A minibinder against a bacterial TetR family transcriptional regulator

The starting design was a helical minibinder of 67 residues that laid its first two helices against a largely helical surface of a bacterial TetR family transcriptional regulator. Every structure and binding effect described here was computed, and none was measured.

The target sequence: MRTHGWSGAAPASDEEAIARILDAAGKTIDARGADFSIADVARTLGVTRQTVYRYFPSTDALLVAAAVHSVSGFLDRLAAHLQGITDPAEAVAEGVATALEWLPKDKRLGLLIEPGRPNPHTESVTGDVALDFAHSMVRRFDVDWAAFGYSDADLDELAEHLLRVIQSFVIDPGRPPRRGEELRAYLRRWVGAAIRPIKQPSAEPTINNRRPSRQSNNRQR

The starting binder: GAEEQEQYGRLLRMFIKNTPEDDLELVLALYIYFNKEAREGQVRFLEQHEDRLGRDRINRLKARFDR

Computed backbone of the complex, before any changes:
Amino acid sequence: MRTHGWSGAAPASDEEAIARILDAAGKTIDARGADFSIADVARTLGVTRQTVYRYFPSTDALLVAAAVHSVSGFLDRLAAHLQGITDPAEAVAEGVATALEWLPKDKRLGLLIEPGRPNPHTESVTGDVALDFAHSMVRRFDVDWAAFGYSDADLDELAEHLLRVIQSFVIDPGRPPRRGEELRAYLRRWVGAAIRPIKQPSAEPTINNRRPSRQSNNRQR
Amino acid sequence: GAEEQEQYGRLLRMFIKNTPEDDLELVLALYIYFNKEAREGQVRFLEQHEDRLGRDRINRLKARFDR
Repeated sequence: MRTHGWSGAAPASDEEAIARILDAAGKTIDARGADFSIADVARTLGVTRQTVYRYFPSTDALLVAAAVHSVSGFLDRLAAHLQGITDPAEAVAEGVATALEWLPKDKRLGLLIEPGRPNPHTESVTGDVALDFAHSMVRRFDVDWAAFGYSDADLDELAEHLLRVIQSFVIDPGRPPRRGEELRAYLRRWVGAAIRPIKQPSAEPTINNRRPSRQSNNRQR
Repeated sequence: GAEEQEQYGRLLRMFIKNTPEDDLELVLALYIYFNKEAREGQVRFLEQHEDRLGRDRINRLKARFDR
């Protein structure tokens, strides 16, 4: 059995070589966590450390790139999990709960969302990346937001709100922590219920005493 | 140096080629964040890909360097 030169199947391009290195790095991160090394990645690929260094100037550069490379896969899994949840309140509750449950267990993405990651001079940039993640997550919900009256700008605002909710639970999950269905029920009640259709500019004013409704009229969607 | 710039350029090209359209802005924002020290080279590499990225996306990504 050959164990050198990419296990006998050299990449056709630099882009393919990089993609294979990142895929191997991601699997190595999953297996070894903080004990990750370029030597482990090279061994997996059947190449030398020098071959890996041709594409990546450092272990840290490789770790970050591997985490970045894994983002689409995470979002694909999230979208698949949320498929069929078309009610905005339910999608938000499940989406936020799923993010809170999956992100702490994801060793690759954990490298990107922890404060003080490779650029210790700017937590605000880390916050901006987290906001971009929230934007992508919301756009993966199986909800027809346009039919609900939401523009792209409204979705950007929603993503920020959901990120603030997620960050709050990351910092302090509660005492005792809410998990599973208890967490989802909480999110439905206090986050999902606030997601309302955007009011259209209507020719007819809304008069509450024309239609009997409770003073605490919290309509479920 | 020049070798590091070439390494980051190849990485950028890989992400642009292999990232689904819906994820591309997020992936490139992450790339920019972690390569902030090579900002001018990264901007130049982004500009080289206008046909794939579009002017609007490039402008949004460049603005992140100013934050």

On binder helix 1, Gln7 and Arg10 hydrogen bonded to the target backbone around Arg54, while Leu11, Met14 and Phe15 covered a patch including the target's Ile18, Phe56 and Val68. Helix 2 set Leu26, Val27, Leu30 and Phe34 against the target's Val64, Val68, Val71, Leu112 and Val129. Salt bridges bordered this hydrophobic center. Each variant was compared with the template, meaning the best design up to that point.

Leu26 to His with Phe34 to Asp was predicted to be strongly deleterious. Leu26 had rested against the target's Val71, Asp132 and Phe133, and Phe34 against Val64 and Leu112. The variant could not be placed reliably, probably because polar groups are costly to bury on such a greasy surface.

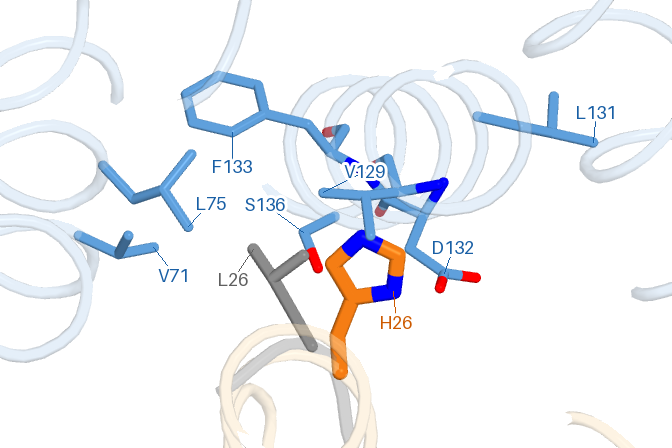
Leu26 to His, overlaid on the template's pose near target Val71, Asp132 and Phe133, with the old side chain gray, the new one orange and target residues blue. These views use one predicted model apiece and draw its polar contacts as dashes; some don't hold up in repeat predictions, and the text doesn't count them.

Gln7 to Phe with Val27 to Ala made the binder far less likely to bind, by the model. Phenylalanine cannot reproduce glutamine's hydrogen bonds to the target backbone at Tyr53 and Arg54, and alanine offers less surface to target Val68. No dependable binding geometry emerged to distinguish these losses.

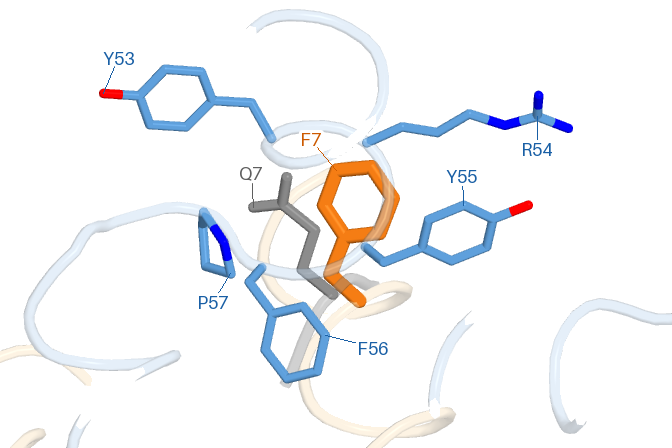
Gln7 to Phe beside target residues Tyr53 through Pro57.

With Arg13 to Asn and Leu30 to Asn, predicted affinity decreased sharply. Arg13 had paired with target Glu15, and Leu30 had sat among the target's Val68, Leu112 and Val129. The variant's position was uncertain, but an amide in that nonpolar hollow would presumably lack hydrogen bond partners.

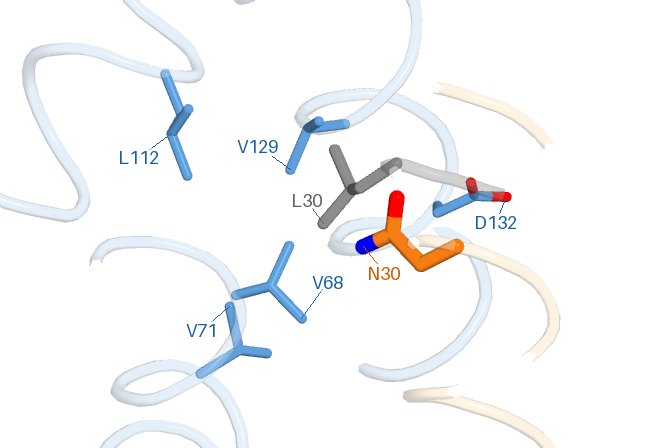
Leu30 to Asn among target Val68, Val71, Leu112 and Val129.

The variant carrying Phe15 to Leu and Lys36 to Gln was far inferior by the score. The ring had covered target Val68 and His69, whereas leucine only grazed His69, and binder Leu11 and Leu30 also lost some packing. Position 36 hardly met the target in either form, so the missing ring seemed the likelier cause.

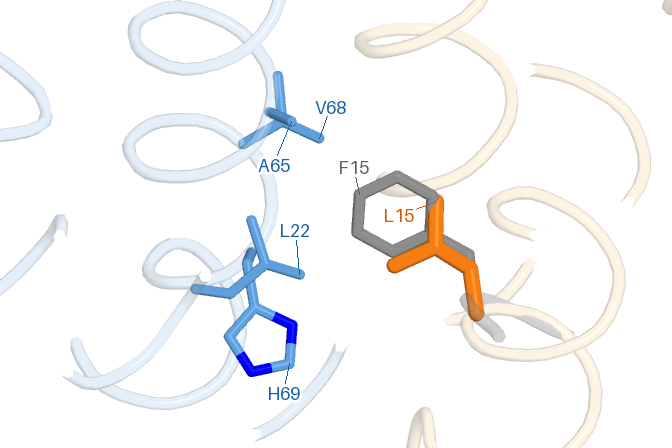
Phe15 to Leu near target Leu22, Ala65, Val68 and His69.

Tyr33 to Ala with Arg64 to Glu was predicted to be roughly neutral, and the template was kept. Alanine gave up packing against target Asn119 and Val125 and a hydrogen bond to Thr126. Glu64 replaced a salt bridge to target Asp132 with a negative charge near both Asp128 and Asp132. The contacts did not explain this tolerance, though perhaps this edge contributed little.

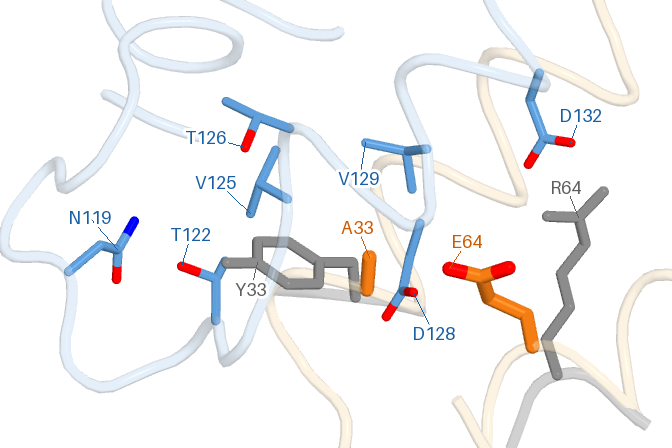
Tyr33 to Ala and Arg64 to Glu, with target Asn119, Val125, Thr126, Asp128 and Asp132.

Changing Gln7 to Trp and Leu30 to Glu greatly decreased predicted affinity. No convincing complex formed in the model. Tryptophan removed the amide that had bonded to the target backbone, and glutamate would probably have had to shed water to fit between target Val68 and Val129.

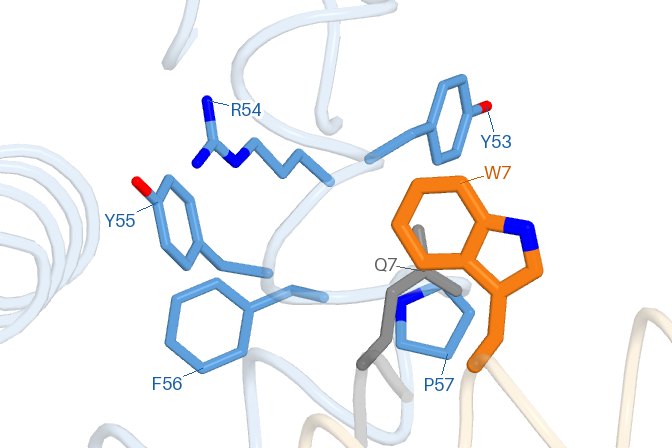
Gln7 to Trp alongside target Tyr53, Arg54, Tyr55 and Pro57.

Gln7 to Phe, this time with Tyr33 to Glu, was inferior by the score. Phe7 lay against the target's Tyr55, Phe56, Pro57 and Ala61, but the backbone hydrogen bonds were gone, and binder Glu4 and Tyr8 came off Pro57. Glu33 touched target Val129 while bringing its charge near Asp128. Since Phe7 could be accommodated here, Val27 to Ala may have contributed to the larger loss when it was the partner.

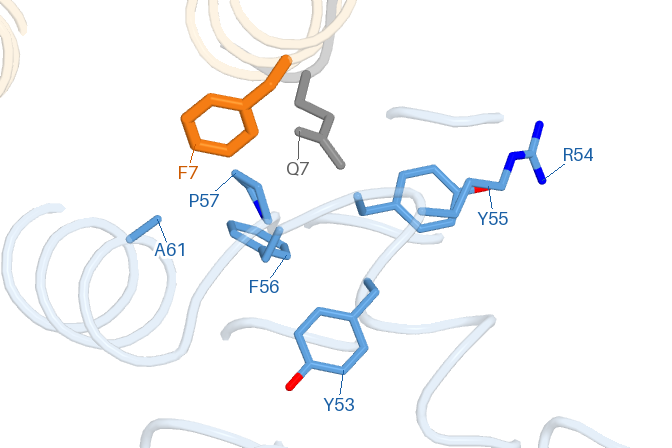
Gln7 to Phe with target Tyr55, Phe56, Pro57 and Ala61.

By the model, Phe15 to Tyr with Leu30 to Ile was much less likely to bind. Both mutations look conservative, yet the binder found no well-defined position. A hydroxyl added near target Val68 and His69, or a branch moved closer to the helix backbone at position 30, may have disturbed a close fit.

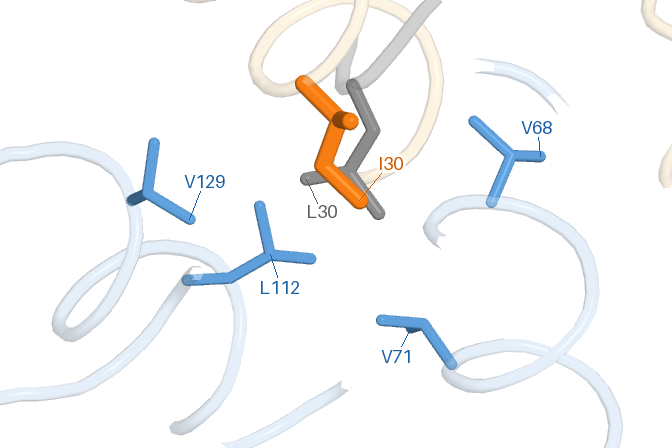
Leu30 to Ile surrounded by target Val68, Val71, Leu112 and Val129.

Phe15 to Ser together with Asp23 to Glu was predicted to be severely deleterious. Asp23 had hydrogen bonded to target Ser72 and formed a salt bridge with Arg140. The variant's placement was unreliable, but serine removed the aromatic surface at position 15, and the longer glutamate may have overshot aspartate's partners.

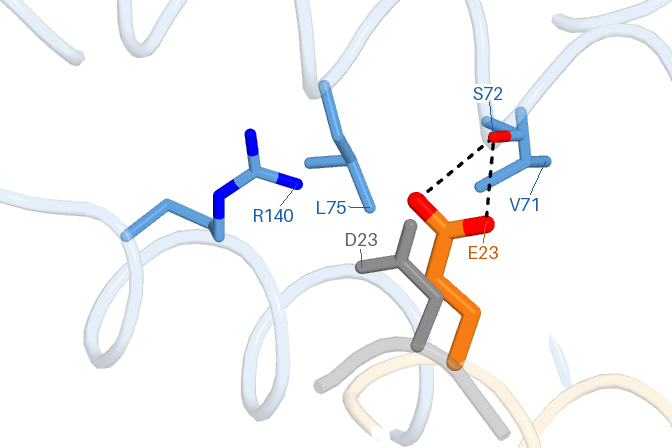
Asp23 to Glu near target Ser72, Leu75 and Arg140.

With Asp22 to Arg and Arg67 to Lys, predicted affinity increased, and this variant became the template. Asp22 had only brushed target Ser136. Arg22 formed a salt bridge with target Asp76 and lay against Arg140 despite their shared charge, while Lys67 preserved the bridge to target Asp128. Binder Tyr33 also gained a hydrogen bond to target Glu123. The new reach at position 22 was a plausible explanation, although neither mutation was tested alone.

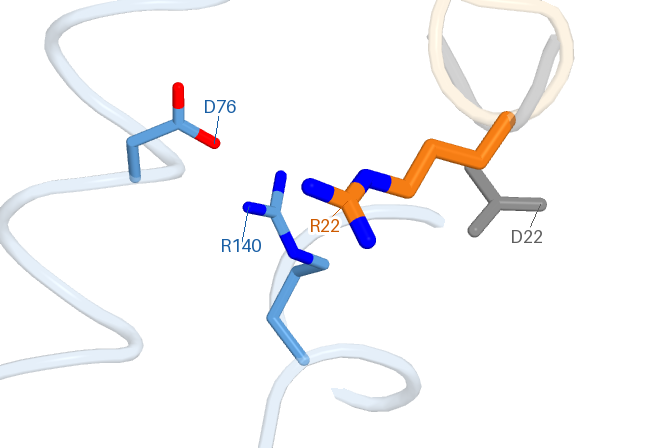
Asp22 to Arg beside target Asp76 and Arg140.

Against this template, Leu30 to Lys with Arg64 to Phe was far inferior by the score. Lys30 hydrogen bonded to the backbone of target Val129 and touched Phe133, but abandoned Val68 and Val71. Phe64 lost the salt bridge to target Asp132. Because losing that bridge had been tolerated earlier, the charge at position 30 was the stronger suspect.

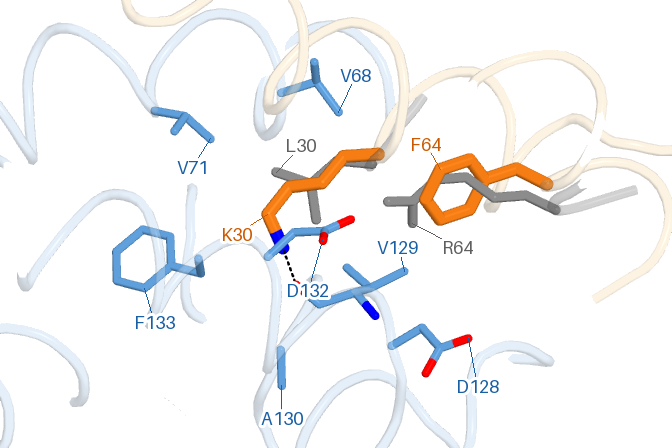
Leu30 to Lys and Arg64 to Phe, with target Val68, Val71, Val129, Asp132 and Phe133.

Arg10 to Gly with Lys67 to Gln decreased predicted affinity. Arg10 had held both target Asp14 and the Arg54 backbone, whereas glycine, which also tends to destabilize helices, made only glancing contact. Gln67 kept a hydrogen bond to target Asp128 without the charge pairing. Either loss could have mattered.

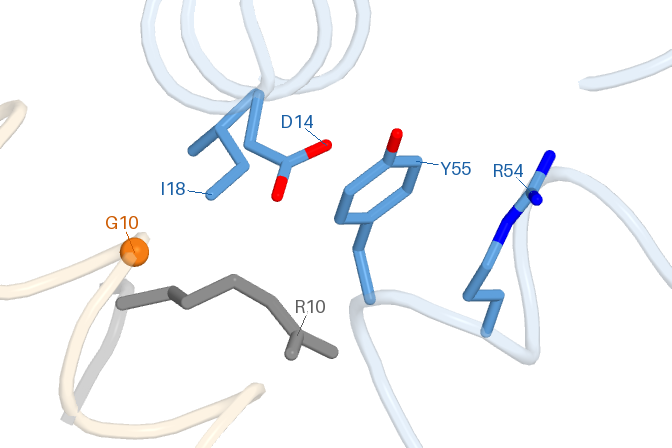
Arg10 to Gly near target Asp14, Ile18 and Arg54.

The pairing of Asp23 to Ser and Leu30 to Ala was far less likely to bind, by the model. It had no trustworthy docked arrangement. Serine could not keep the salt bridge to target Arg140, and alanine would likely have left a gap among the target's Val68, Val71 and Val129.

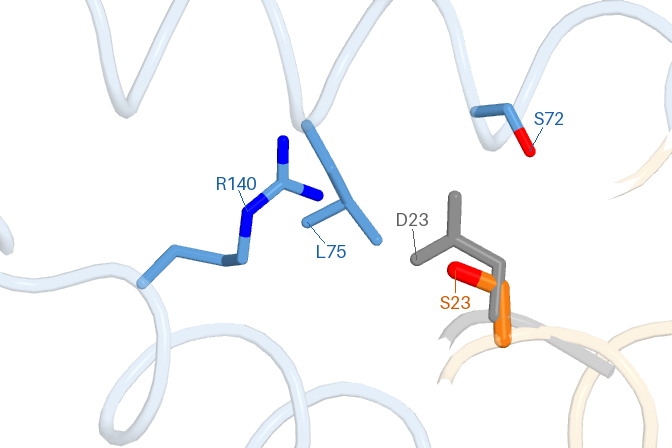
Asp23 to Ser, overlaid on the template's pose near target Ser72, Leu75 and Arg140.

Met14 to Phe with Tyr33 to His was predicted to be beneficial, and both were carried forward. Phe14 retained methionine's contacts with target Glu15, Ile18 and Ala19 and extended to Leu22 and His69. His33 kept only target Val129 from tyrosine's broader footprint, and binder Arg13 lost its bridge to target Glu15. Added hydrophobic coverage may have outweighed those losses, or the smaller ring at position 33 may have helped helix 2 settle.

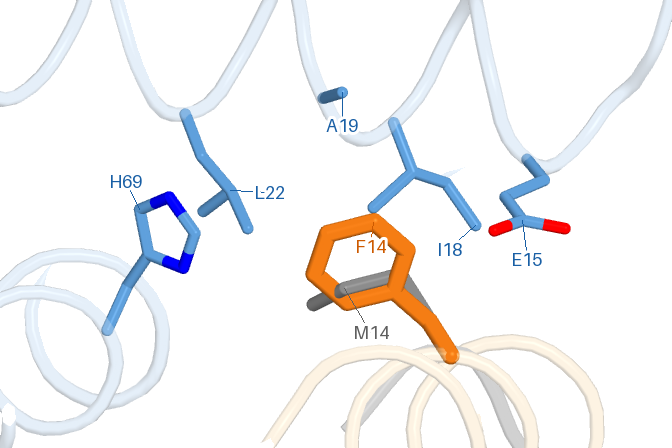
Met14 to Phe among target Glu15, Ile18, Ala19, Leu22 and His69.

The variant with Arg10 to His and Arg22 to Gly was inferior by the score. His10 scarcely reached target Asp14 and no longer bonded to the Arg54 backbone. Gly22 made no lasting contact where arginine had engaged target Asp76 and Arg140. The result was consistent with a preference for long, positive side chains at one or both sites.

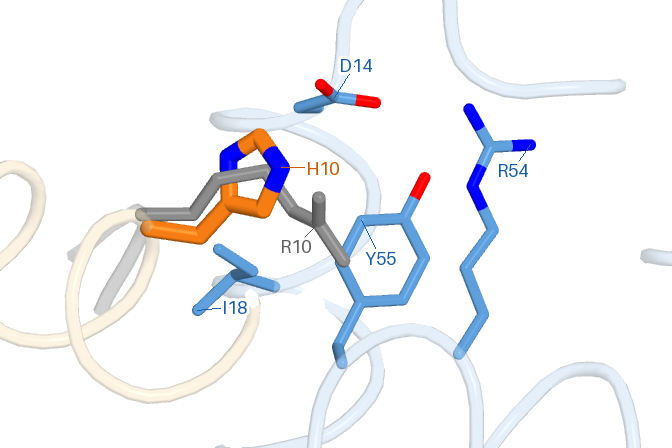
Arg10 to His beside target Asp14, Ile18, Arg54 and Tyr55.

Leu11 to Val with Phe14 to Met was more likely to bind, by the model, and became the template. Val11 kept leucine's contacts with target Ile18 and Phe56. The restored Met14 withdrew from target Leu22 and His69, but binder Phe15 picked up Leu22 and Arg13 regained its bridge to target Glu15. This suggested that helix 1 repacked as a unit, and that a ring at position 14 was dispensable in this setting.

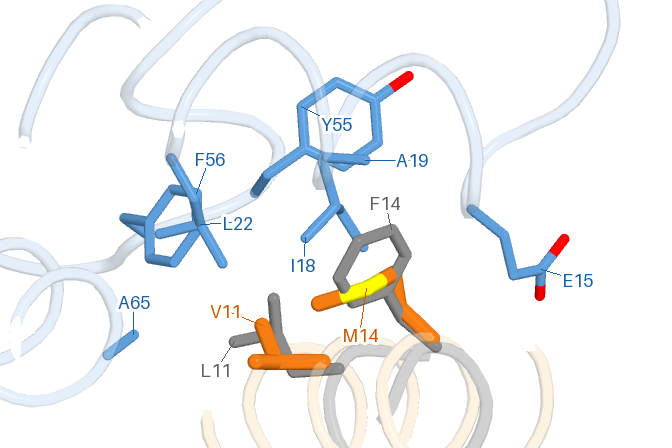
Leu11 to Val and Phe14 to Met, with target Glu15, Ile18, Ala19, Leu22 and Phe56.

Asp23 to Arg with Tyr31 to Met caused a large decrease in predicted affinity. Asp23 had still been engaging target Ser72 and Arg140, and Tyr31 had leaned on target Ala65. The model did not settle on a complex, so repulsion from Arg140 and the loss of aromatic packing both remained possible causes.

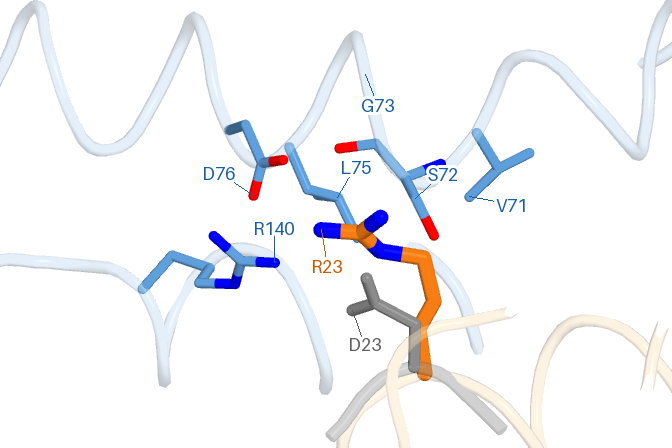
Asp23 to Arg, overlaid on the template's pose near target Ser72, Asp76 and Arg140.

Gln7 to Met with Leu26 to Ala was predicted to be deleterious. Methionine preserved packing against target Tyr55 and Pro57 but lacked the backbone hydrogen bonds. Ala26 touched target Phe133 in place of Val71 and Asp132. The variant probably suffered from a lost polar anchor, thinner packing along helix 2, or both.

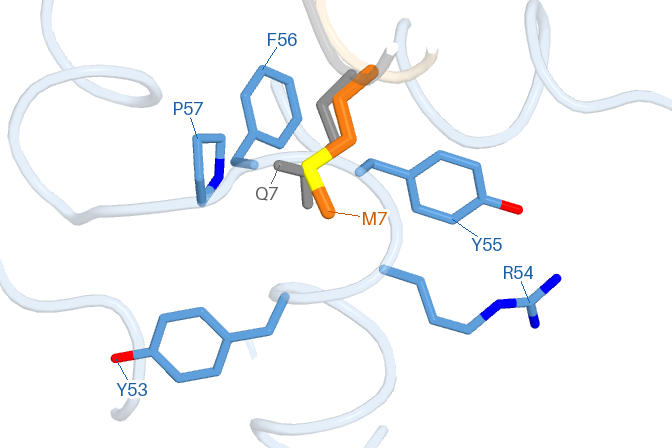
Gln7 to Met next to target residues Tyr53 through Pro57.

The best design overall differed from the start by Leu11 to Val, Asp22 to Arg, Tyr33 to His and Arg67 to Lys. It was far superior to the start by the score, and its interface was modelled with confidence.

Its sequence: GAEEQEQYGRVLRMFIKNTPERDLELVLALYIHFNKEAREGQVRFLEQHEDRLGRDRINRLKARFDK

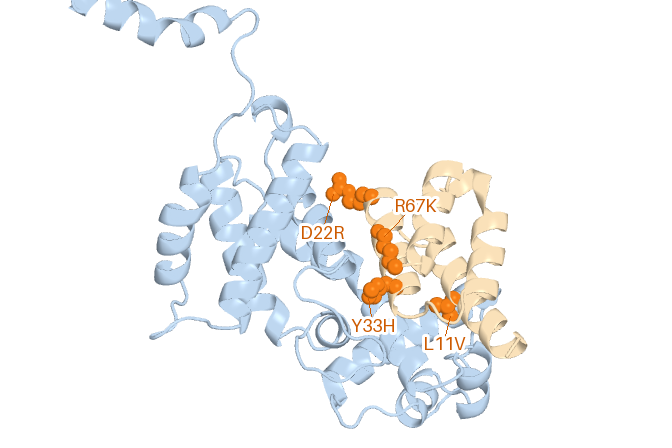
The whole final complex, with the target pale blue, the binder pale orange and the side chains that differ from the start as orange spheres.

Because mutations came in pairs, preferences at single positions remain inferences. The predictions favored a closely fitted hydrophobic center, with binder Phe15, Leu26, Val27, Leu30 and Phe34 covering the target around Val68, Val71 and Val129. Every variant that altered Phe15 or Leu30 was far inferior by the score, even with similar replacements. Around that center, they favored binder Gln7 for hydrogen bonds to the target backbone, Arg10 opposite target Asp14, and the short, acidic Asp23 for target Ser72 and Arg140.

There was more latitude at binder positions 11 and 14, which accepted different nonpolar side chains, and at 33, 64 and 67. Arginine at 22 accompanied a predicted gain, although in the final model it kept only its contact with target Arg140 and not the Asp76 bridge. The predictions argued against putting polar or charged groups in the hydrophobic center, trimming its side chains to alanine, or trading Gln7's hydrogen bonds for nonpolar bulk.